Minibinder design against an Mrr domain protein

The starting design is a 74-residue minibinder that lays its first strand alongside a strand of the target and rests its second helix on the neighbouring, largely nonpolar surface. The target is a restriction endonuclease type IV Mrr domain-containing protein.

Target sequence: MMVDVRAKGATAETKIRNELRLATGLKWERTPGSGALDEKHGLKGDLYIPNEKNIFCVECKHYADDHFTSTLLTSKNPQIIDWWQQAIRQGKQVGRKPLLLFKHDRSKVFAAYEDMPDNDYRFVFLNLLGYNFYISLMSEWLKFENPKFIE

Starting design: QKERKFLFIDLDKLLKDADEESKKLIKKVALKLAMKFLQADDPDDVKVKIEKDKDGLKITLKVDGNDIEINIAL

The two are predicted to dock like this:
């Protein structure tokens, strides 16, 4: 049986979108086709809220979990910086803030974002390759920070 | 007053002077630790010690009762 890599990524986007819908009450949709094709209409990133002025450009990524075993030395370089750079680039193209949402098969969704948490929930601050950003569980970031998604 | 639970990782400081293979390993370990920290039932059960000296980088991780030590030549 052949598994389409794009189909697997789309499944993760749909799960993240559905969680966003439940947590925010907003009508999140998957960006049609390739986000690169609709820059003129502000359709960059993987998720957006139609007919609204979006504050974030949202990238969704799915990754394989590397265990702390001998295979860690042979596994691929972690891609989170490449993904964050992509979120920043696409956000700049449409004048929006970057938001990176990512998970592996059995994990909760993580959110990478720019603004220092102002409430009592768990976060990681990361300085890498000249980038500064924060990572939290998306559910906790949504619940406790209650970010504004629409202008 | 309850303290916020957070983990501060300055990877650029850790990666300074490391070769490309060591940078790859350090990034993988640090990000894996970050994800474990965020998902832990009790964040105080995740202990990370990172020591850098002239011989290299030593990363010690205590997670769920397991001790993991990783030594990277720099």
């Amino acid at each position: 049986m052949m598994v389409d890599v794009r189909a697997k990524g789309a499944t993760a986007e749909t799960k993240i979108r559905n969680e966003l819908r439940l947590a925010t009450g907003l009508k999140w949709e998957r960006t049609p086709g390739s986000g690169a094709l609709d820059e003129k209409h502000g359709l960059k990133g993987d998720l957006y809220i139609p007919n609204e002025k979006n504050i974030f450009c949202v990238e969704c990524k799915h990754y394989a979990d590397d265990h702390f075993t001998s295979t860690l030395l042979t596994s691929k370089n972690p891609q989170i910086i490449d993904w964050w750079q992509q979120a920043i680039r696409q956000g700049k193209q449409v004048g929006r803030k970057p938001l990176l949402l990512f998970k592996h098969d059995r994990s909760k969704v993580f959110a990478a974002y720019e603004d220092m948490p102002d409430n009592d929930y768990r976060f990681v601050f990361l300085n890498l390759l000249g980038y500064n950003f924060y990572i939290s569980l998306m559910s906790e970031w949504l619940k406790f920070e209650n970010p504004k998604f629409i202008e | 007053q309850k303290e916020r639970k957070f983990l501060f990782i300055d990877l650029d400081k850790l990666l300074k002077d490391a070769d490309e293979e060591s940078k790859k390993l350090i990034k993988k370990v640090a990000l894996k630790l970050a994800m474990k920290f965020l998902q832990a039932d009790d964040p105080d059960d995740v202990k990370v010690k990172i020591e850098k000296d002239k011989d290299g980088l030593k990363i010690t991780l205590k997670v769920d009762g397991n001790d993991i030590e990783i030594n990277i030549a720099l």

The binder's strand pairs with target F123, F125 and N127 through backbone hydrogen bonds, while the helix runs from target L72 and P78 to F110 and R122. All structures here, and all gains, losses and ties, are computed rather than measured. Each trial mutates the baseline, the best design so far.

If the binder is mutated by L7->W + L38->S, it is predicted to bind far less strongly. No reliable bound structure emerges. Binder L7, in the paired strand, lay against target V124, and L38, on the second helix, nestled among target F110, R122, F123, V124, I135 and S136. Tryptophan may crowd the strand and serine may leave the pocket empty, but the effects cannot be separated.

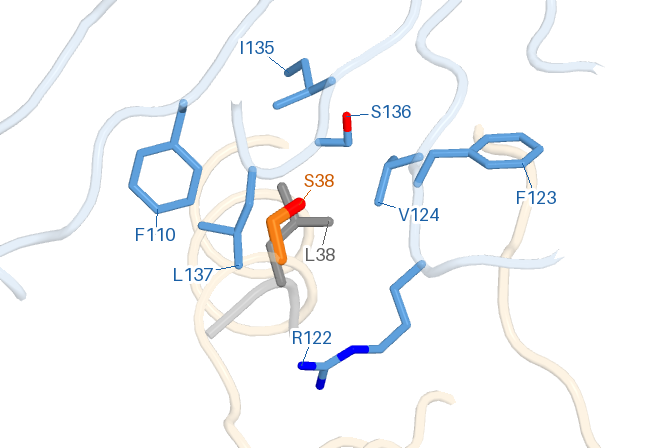
L38->S among target F110, R122, V124 and I135, with the old side chain gray, the new one orange and target residues blue. These views use one predicted model apiece and draw its polar contacts as dashes; only those that persist from model to model count as bonds in the text.

Variant L38->Y + Q39->M shows a large loss in predicted affinity. Again the model cannot place the binder with confidence. Binder Q39 shared target F110 with L38. Tyrosine is plausibly too bulky for the leucine's pocket, though the methionine may contribute.

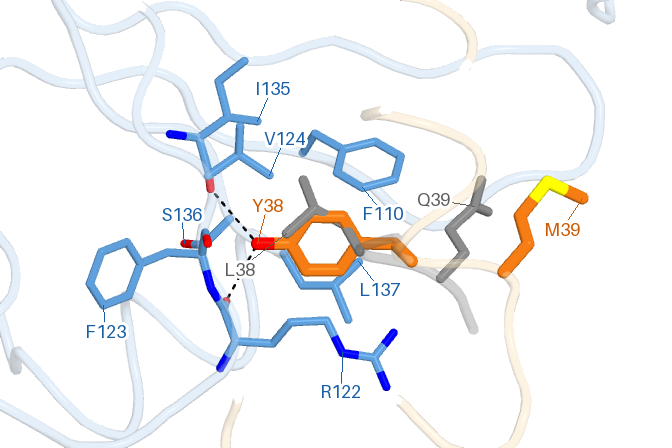
L38->Y + Q39->M beside target F110, R122 and I135.

With L11->V + L38->R, modelled binding worsens sharply. Binder L11, in the first helix, touched target L126 and L128, but the variant has no dependable structure to compare. Arginine would bring a positive charge into a mostly nonpolar pocket next to target R122, which is likely to be costly.

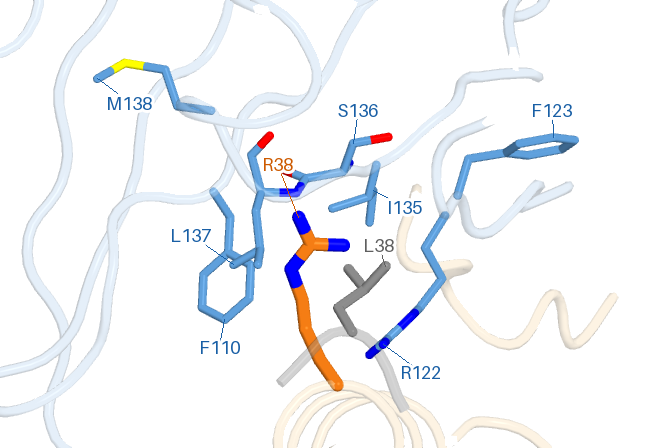
L38->R near target F110, R122 and I135, with the variant laid onto the earlier design's pose.

Compared with the baseline, L11->M + L38->E is expected to bind much more weakly. Its placement is also uncertain. Methionine keeps binder position 11 nonpolar, so suspicion falls on burying glutamate, whose negative charge appears no more welcome than a positive one.

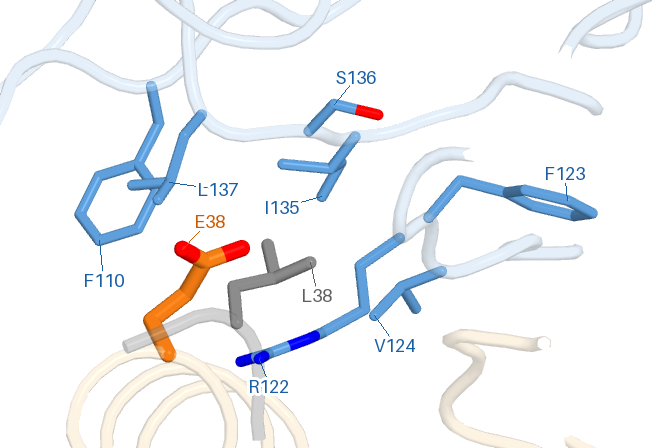
L38->E near target F110, R122 and V124, with the variant laid onto the earlier design's pose.

If the binder carries L11->V + K27->I, it is predicted to bind more strongly. Binder V11 keeps the backbone hydrogen bond to target N127 and the contact with L128, but lets go of L126. On the second helix, I27 touches target P78 and L128 as lysine did and adds L129. A nonpolar side chain probably suits that patch, although neither mutation is tested alone. Both enter the baseline, and valine's acceptability here points to arginine as the cause of the earlier L11->V + L38->R loss.

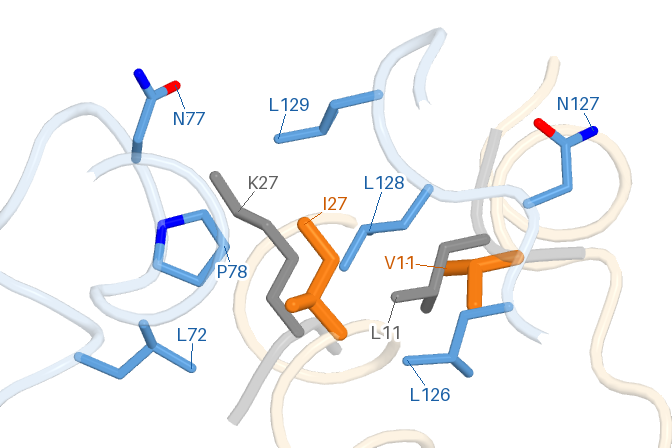
K27->I + L11->V near target P78, L126, L128 and L129.

Variant K32->D + A34->V shows essentially no change in predicted affinity. Binder K32 only grazed target T69, and aspartate makes no lasting contact. V34 rests on target V124 just as alanine did, so its extra bulk finds no new partner. The baseline stays.

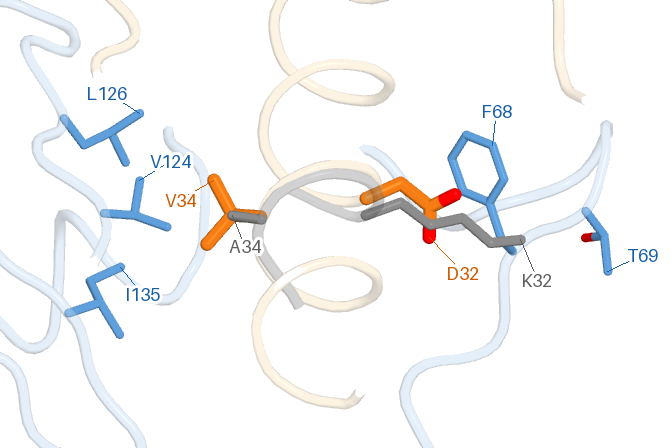
A34->V + K32->D near target T69 and V124.

With D12->S + L38->A, modelled binding worsens greatly. Binder D12 lay along target N127 to L129 and hydrogen bonded to the backbone of N127, L129 and G130, whereas serine merely brushes N127. A38 retains only target F110 from the leucine's pocket. Both sites lose much of their hold, so either could account for the drop.

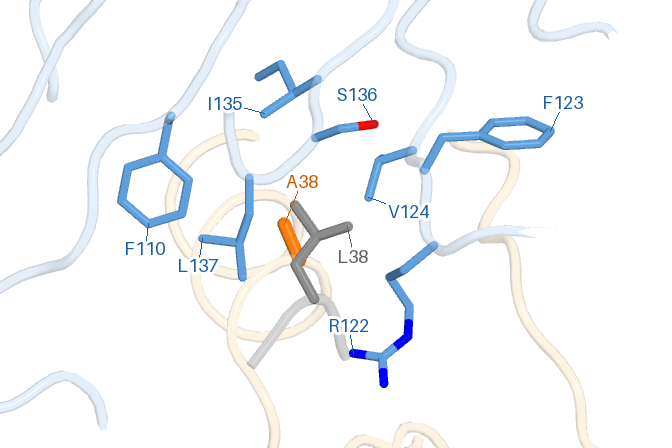
L38->A among target F110, R122, V124 and I135.

Against the baseline, K32->D + M35->F is expected to bind about equally. Binder position 32 still only skims target T69. On the second helix, F35 keeps methionine's contacts with target F68, F110 and I135 and adds F102. This aromatic patch seems to accept a ring without rewarding it, and neither mutation is kept.

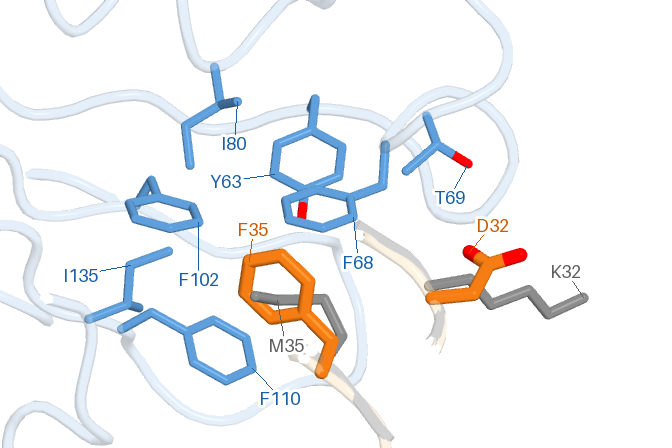
M35->F + K32->D near target F68, T69, F102 and F110.

If the binder is given F6->Y + K28->D, it is predicted to bind about as strongly as before. Binder Y6, in the first strand, lies on target F123 as phenylalanine did. K28 reached from the helix to target T69, L72 and L73, while the shorter aspartate just brushes T69, S70 and T71. The lysine's contacts appear dispensable, and the baseline is unchanged.

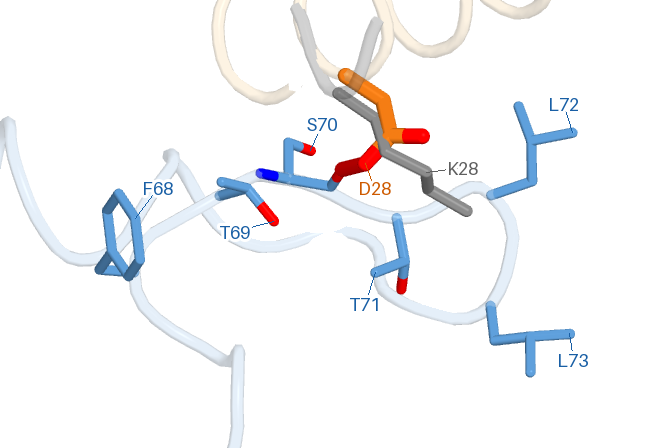
K28->D beside target T69, L72 and L73.

Variant F6->Q + A30->V shows a gain in predicted affinity. Binder Q6 preserves the contact with target F123 and adds a hydrogen bond to D120, which phenylalanine's ring cannot make. On the helix, V30 lightly touches target L126, where alanine had no regular partner, and binder M35 now reaches target F102. The hydrogen bond is a plausible cause, but the credit belongs to the pair, and both join the baseline.

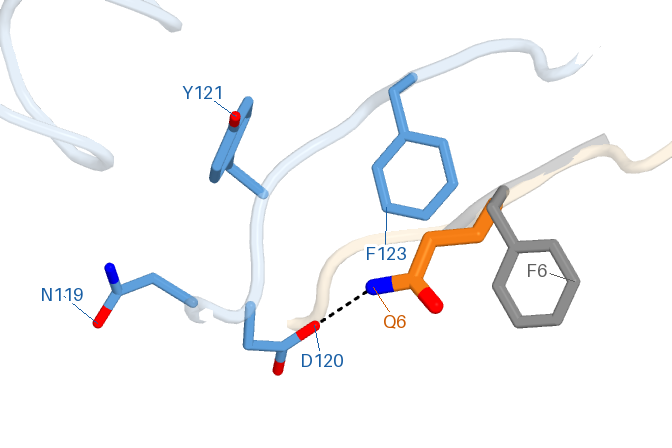
F6->Q beside target D120 and F123.

With K16->A + K32->D, modelled binding holds. Binder position 16 is in a loop and makes no sustained target contact either way. Aspartate at 32 loosens the contact with target T69, and this charge reversal again seems to matter little. Neither is carried forward.

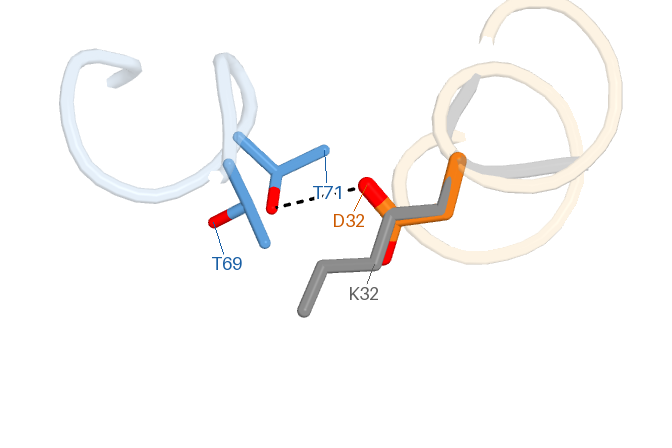
K32->D near target T69 and T71.

Set beside the baseline, S22->V + M35->F is expected to bind much the same. Binder position 22, early in the second helix, stays clear of the target. F35 adds target I135 to methionine's F68, F102 and F110, while binder L31 loses target I80, which may offset it. The baseline stands.

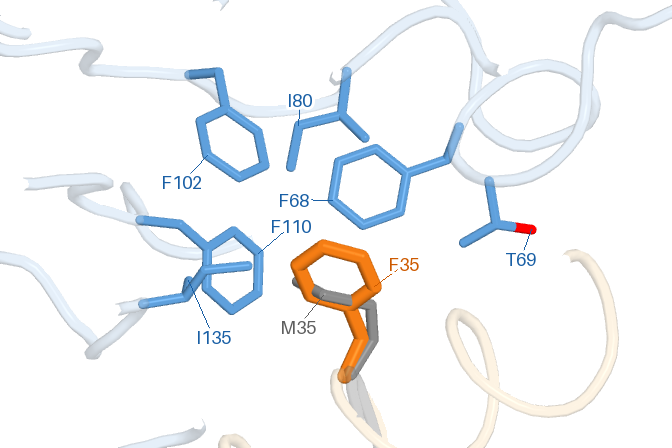
M35->F among target F68, F102, F110 and I135.

If the mutations are K13->E + K24->V, the binder is predicted to bind roughly as strongly. Binder position 13, in the first helix, has no stable target partner, and K24 gives up only a faint touch on target L72. A salt bridge appears between binder K32 and target D66 without any net benefit, and the variant is set aside.

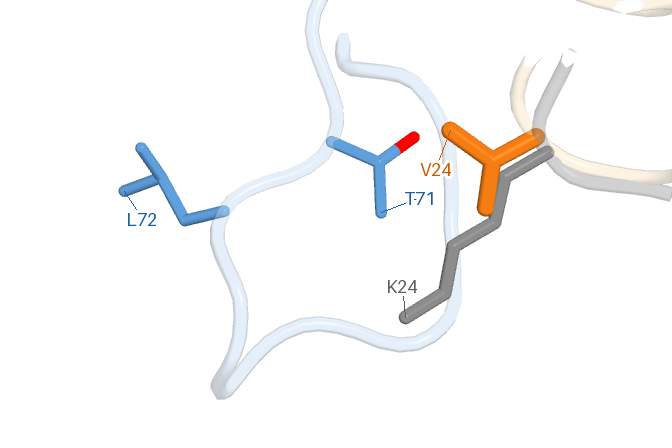
K24->V near target T71 and L72.

Variant F8->I + I9->G shows a large loss in predicted affinity. Binder F8 covered target F123 and F125, whereas isoleucine hardly reaches F125. G9 keeps the backbone hydrogen bonds to target F125 and N127 but loses isoleucine's contact with L126. Strand pairing apparently needs side-chain support, and glycine's flexibility may also weaken the strand.

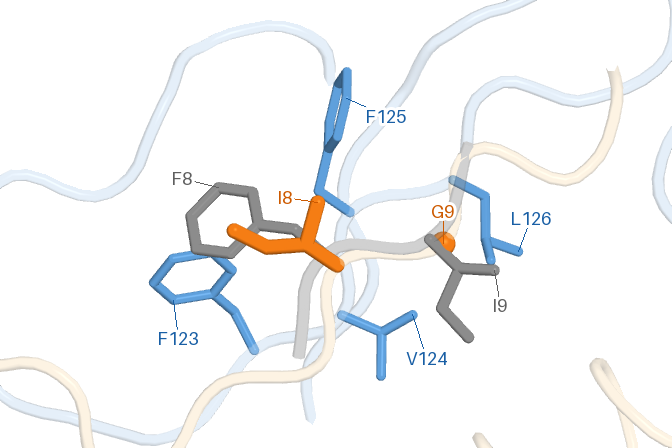
F8->I + I9->G along target F123 to L126.

With L7->E + V30->I, modelled binding worsens. Binder E7 still pairs with the backbone of target F123 and F125 but no longer rests on V124, and I30 loses valine's light touch on target L126. Putting a charge beside nonpolar V124 is the likelier cost, though it is not isolated.

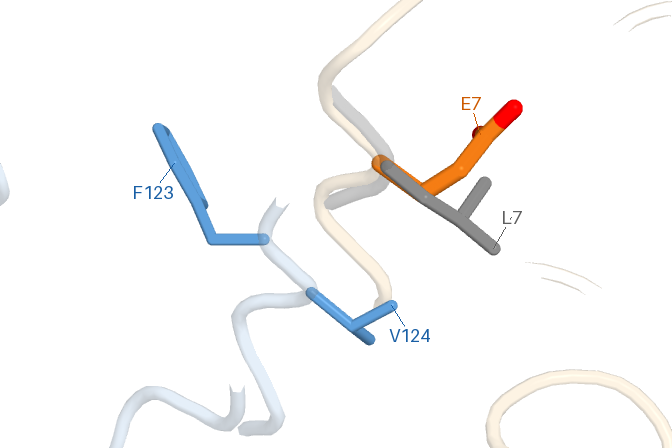
L7->E beside target F123 and V124.

Relative to the baseline, D12->L + V30->Y is expected to bind far more weakly. Binder L12 loses aspartate's whole hold on the target from N127 to G130. Y30 presses against target L126, but the binder shifts, and L7 loses both its backbone bond to target F123 and its contact with V124. The missing polar anchor, the bulky tyrosine or both could drive the shift.

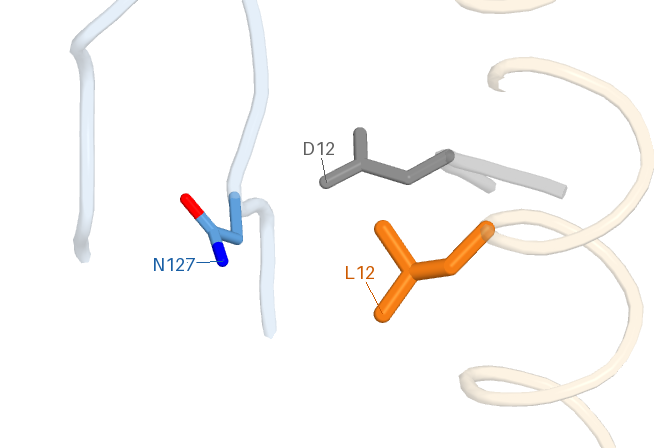
D12->L near target N127, with the old binder laid onto the new pose.

If the binder takes A34->P + P43->V, it is predicted to bind about as strongly. Binder P34 still meets target V124, and V43, in a loop, still meets target R122. Proline usually strains a helix, and contacts do rearrange, with binder I27 losing target L128 and L129 as L31 gains L128. The contacts do not explain why this costs nothing overall. The baseline is retained.

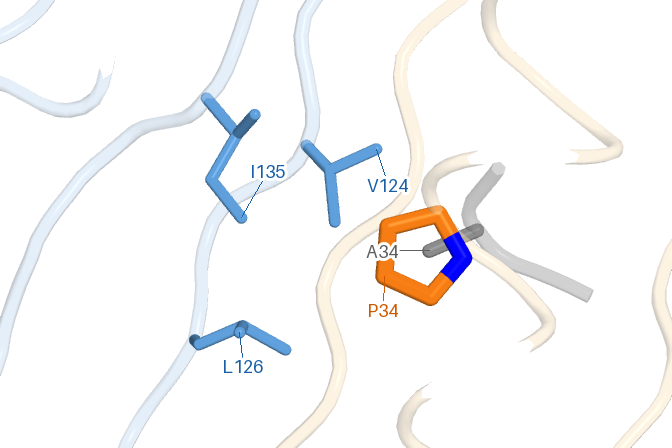
A34->P near target V124, L126 and I135.

The best design overall carries F6->Q + L11->V + K27->I + A30->V. It has a confidently modelled interface and is predicted to bind far better than the starting design.

Final design: QKERKQLFIDVDKLLKDADEESKKLIIKVVLKLAMKFLQADDPDDVKVKIEKDKDGLKITLKVDGNDIEINIAL

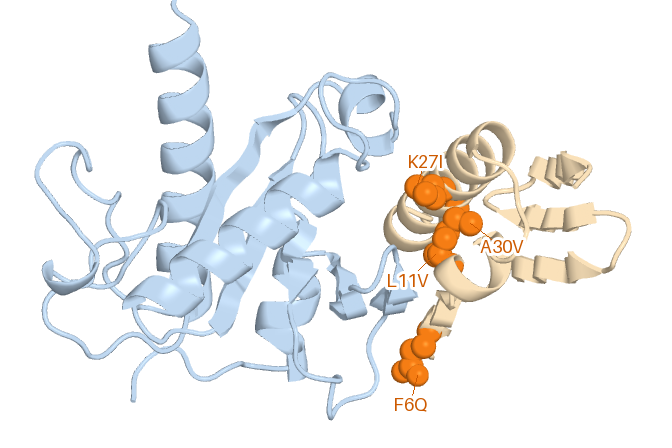
The final complex, with the target pale blue, the binder pale orange and side chains that differ from the start as orange spheres.

The predictions favor a binder that pairs with the target's F123 to N127 strand and backs that pairing with nonpolar side chains: binder L7 on target V124, F8 over F123 and F125, and I9 on L126. They favor leucine at binder position 38, in the pocket around target F110, V124 and I135, and aspartate at 12, hydrogen bonding to the target's L129 and G130 backbone. Every replacement at these positions accompanies a predicted loss, though always alongside another mutation.

The predicted gains come in pairs: valine at binder position 11 with isoleucine at 27, around target P78, L128 and L129, and glutamine at 6, reaching target D120, with valine at 30. Position 35 takes methionine or phenylalanine against the target's aromatic patch, and the changes tried at 13, 16, 22, 24, 28, 32, 34 and 43 make little difference. The models argue against small, aromatic or charged residues at 38, losing the aspartate at 12, a charge at 7, and trimming the side chains at 8 and 9.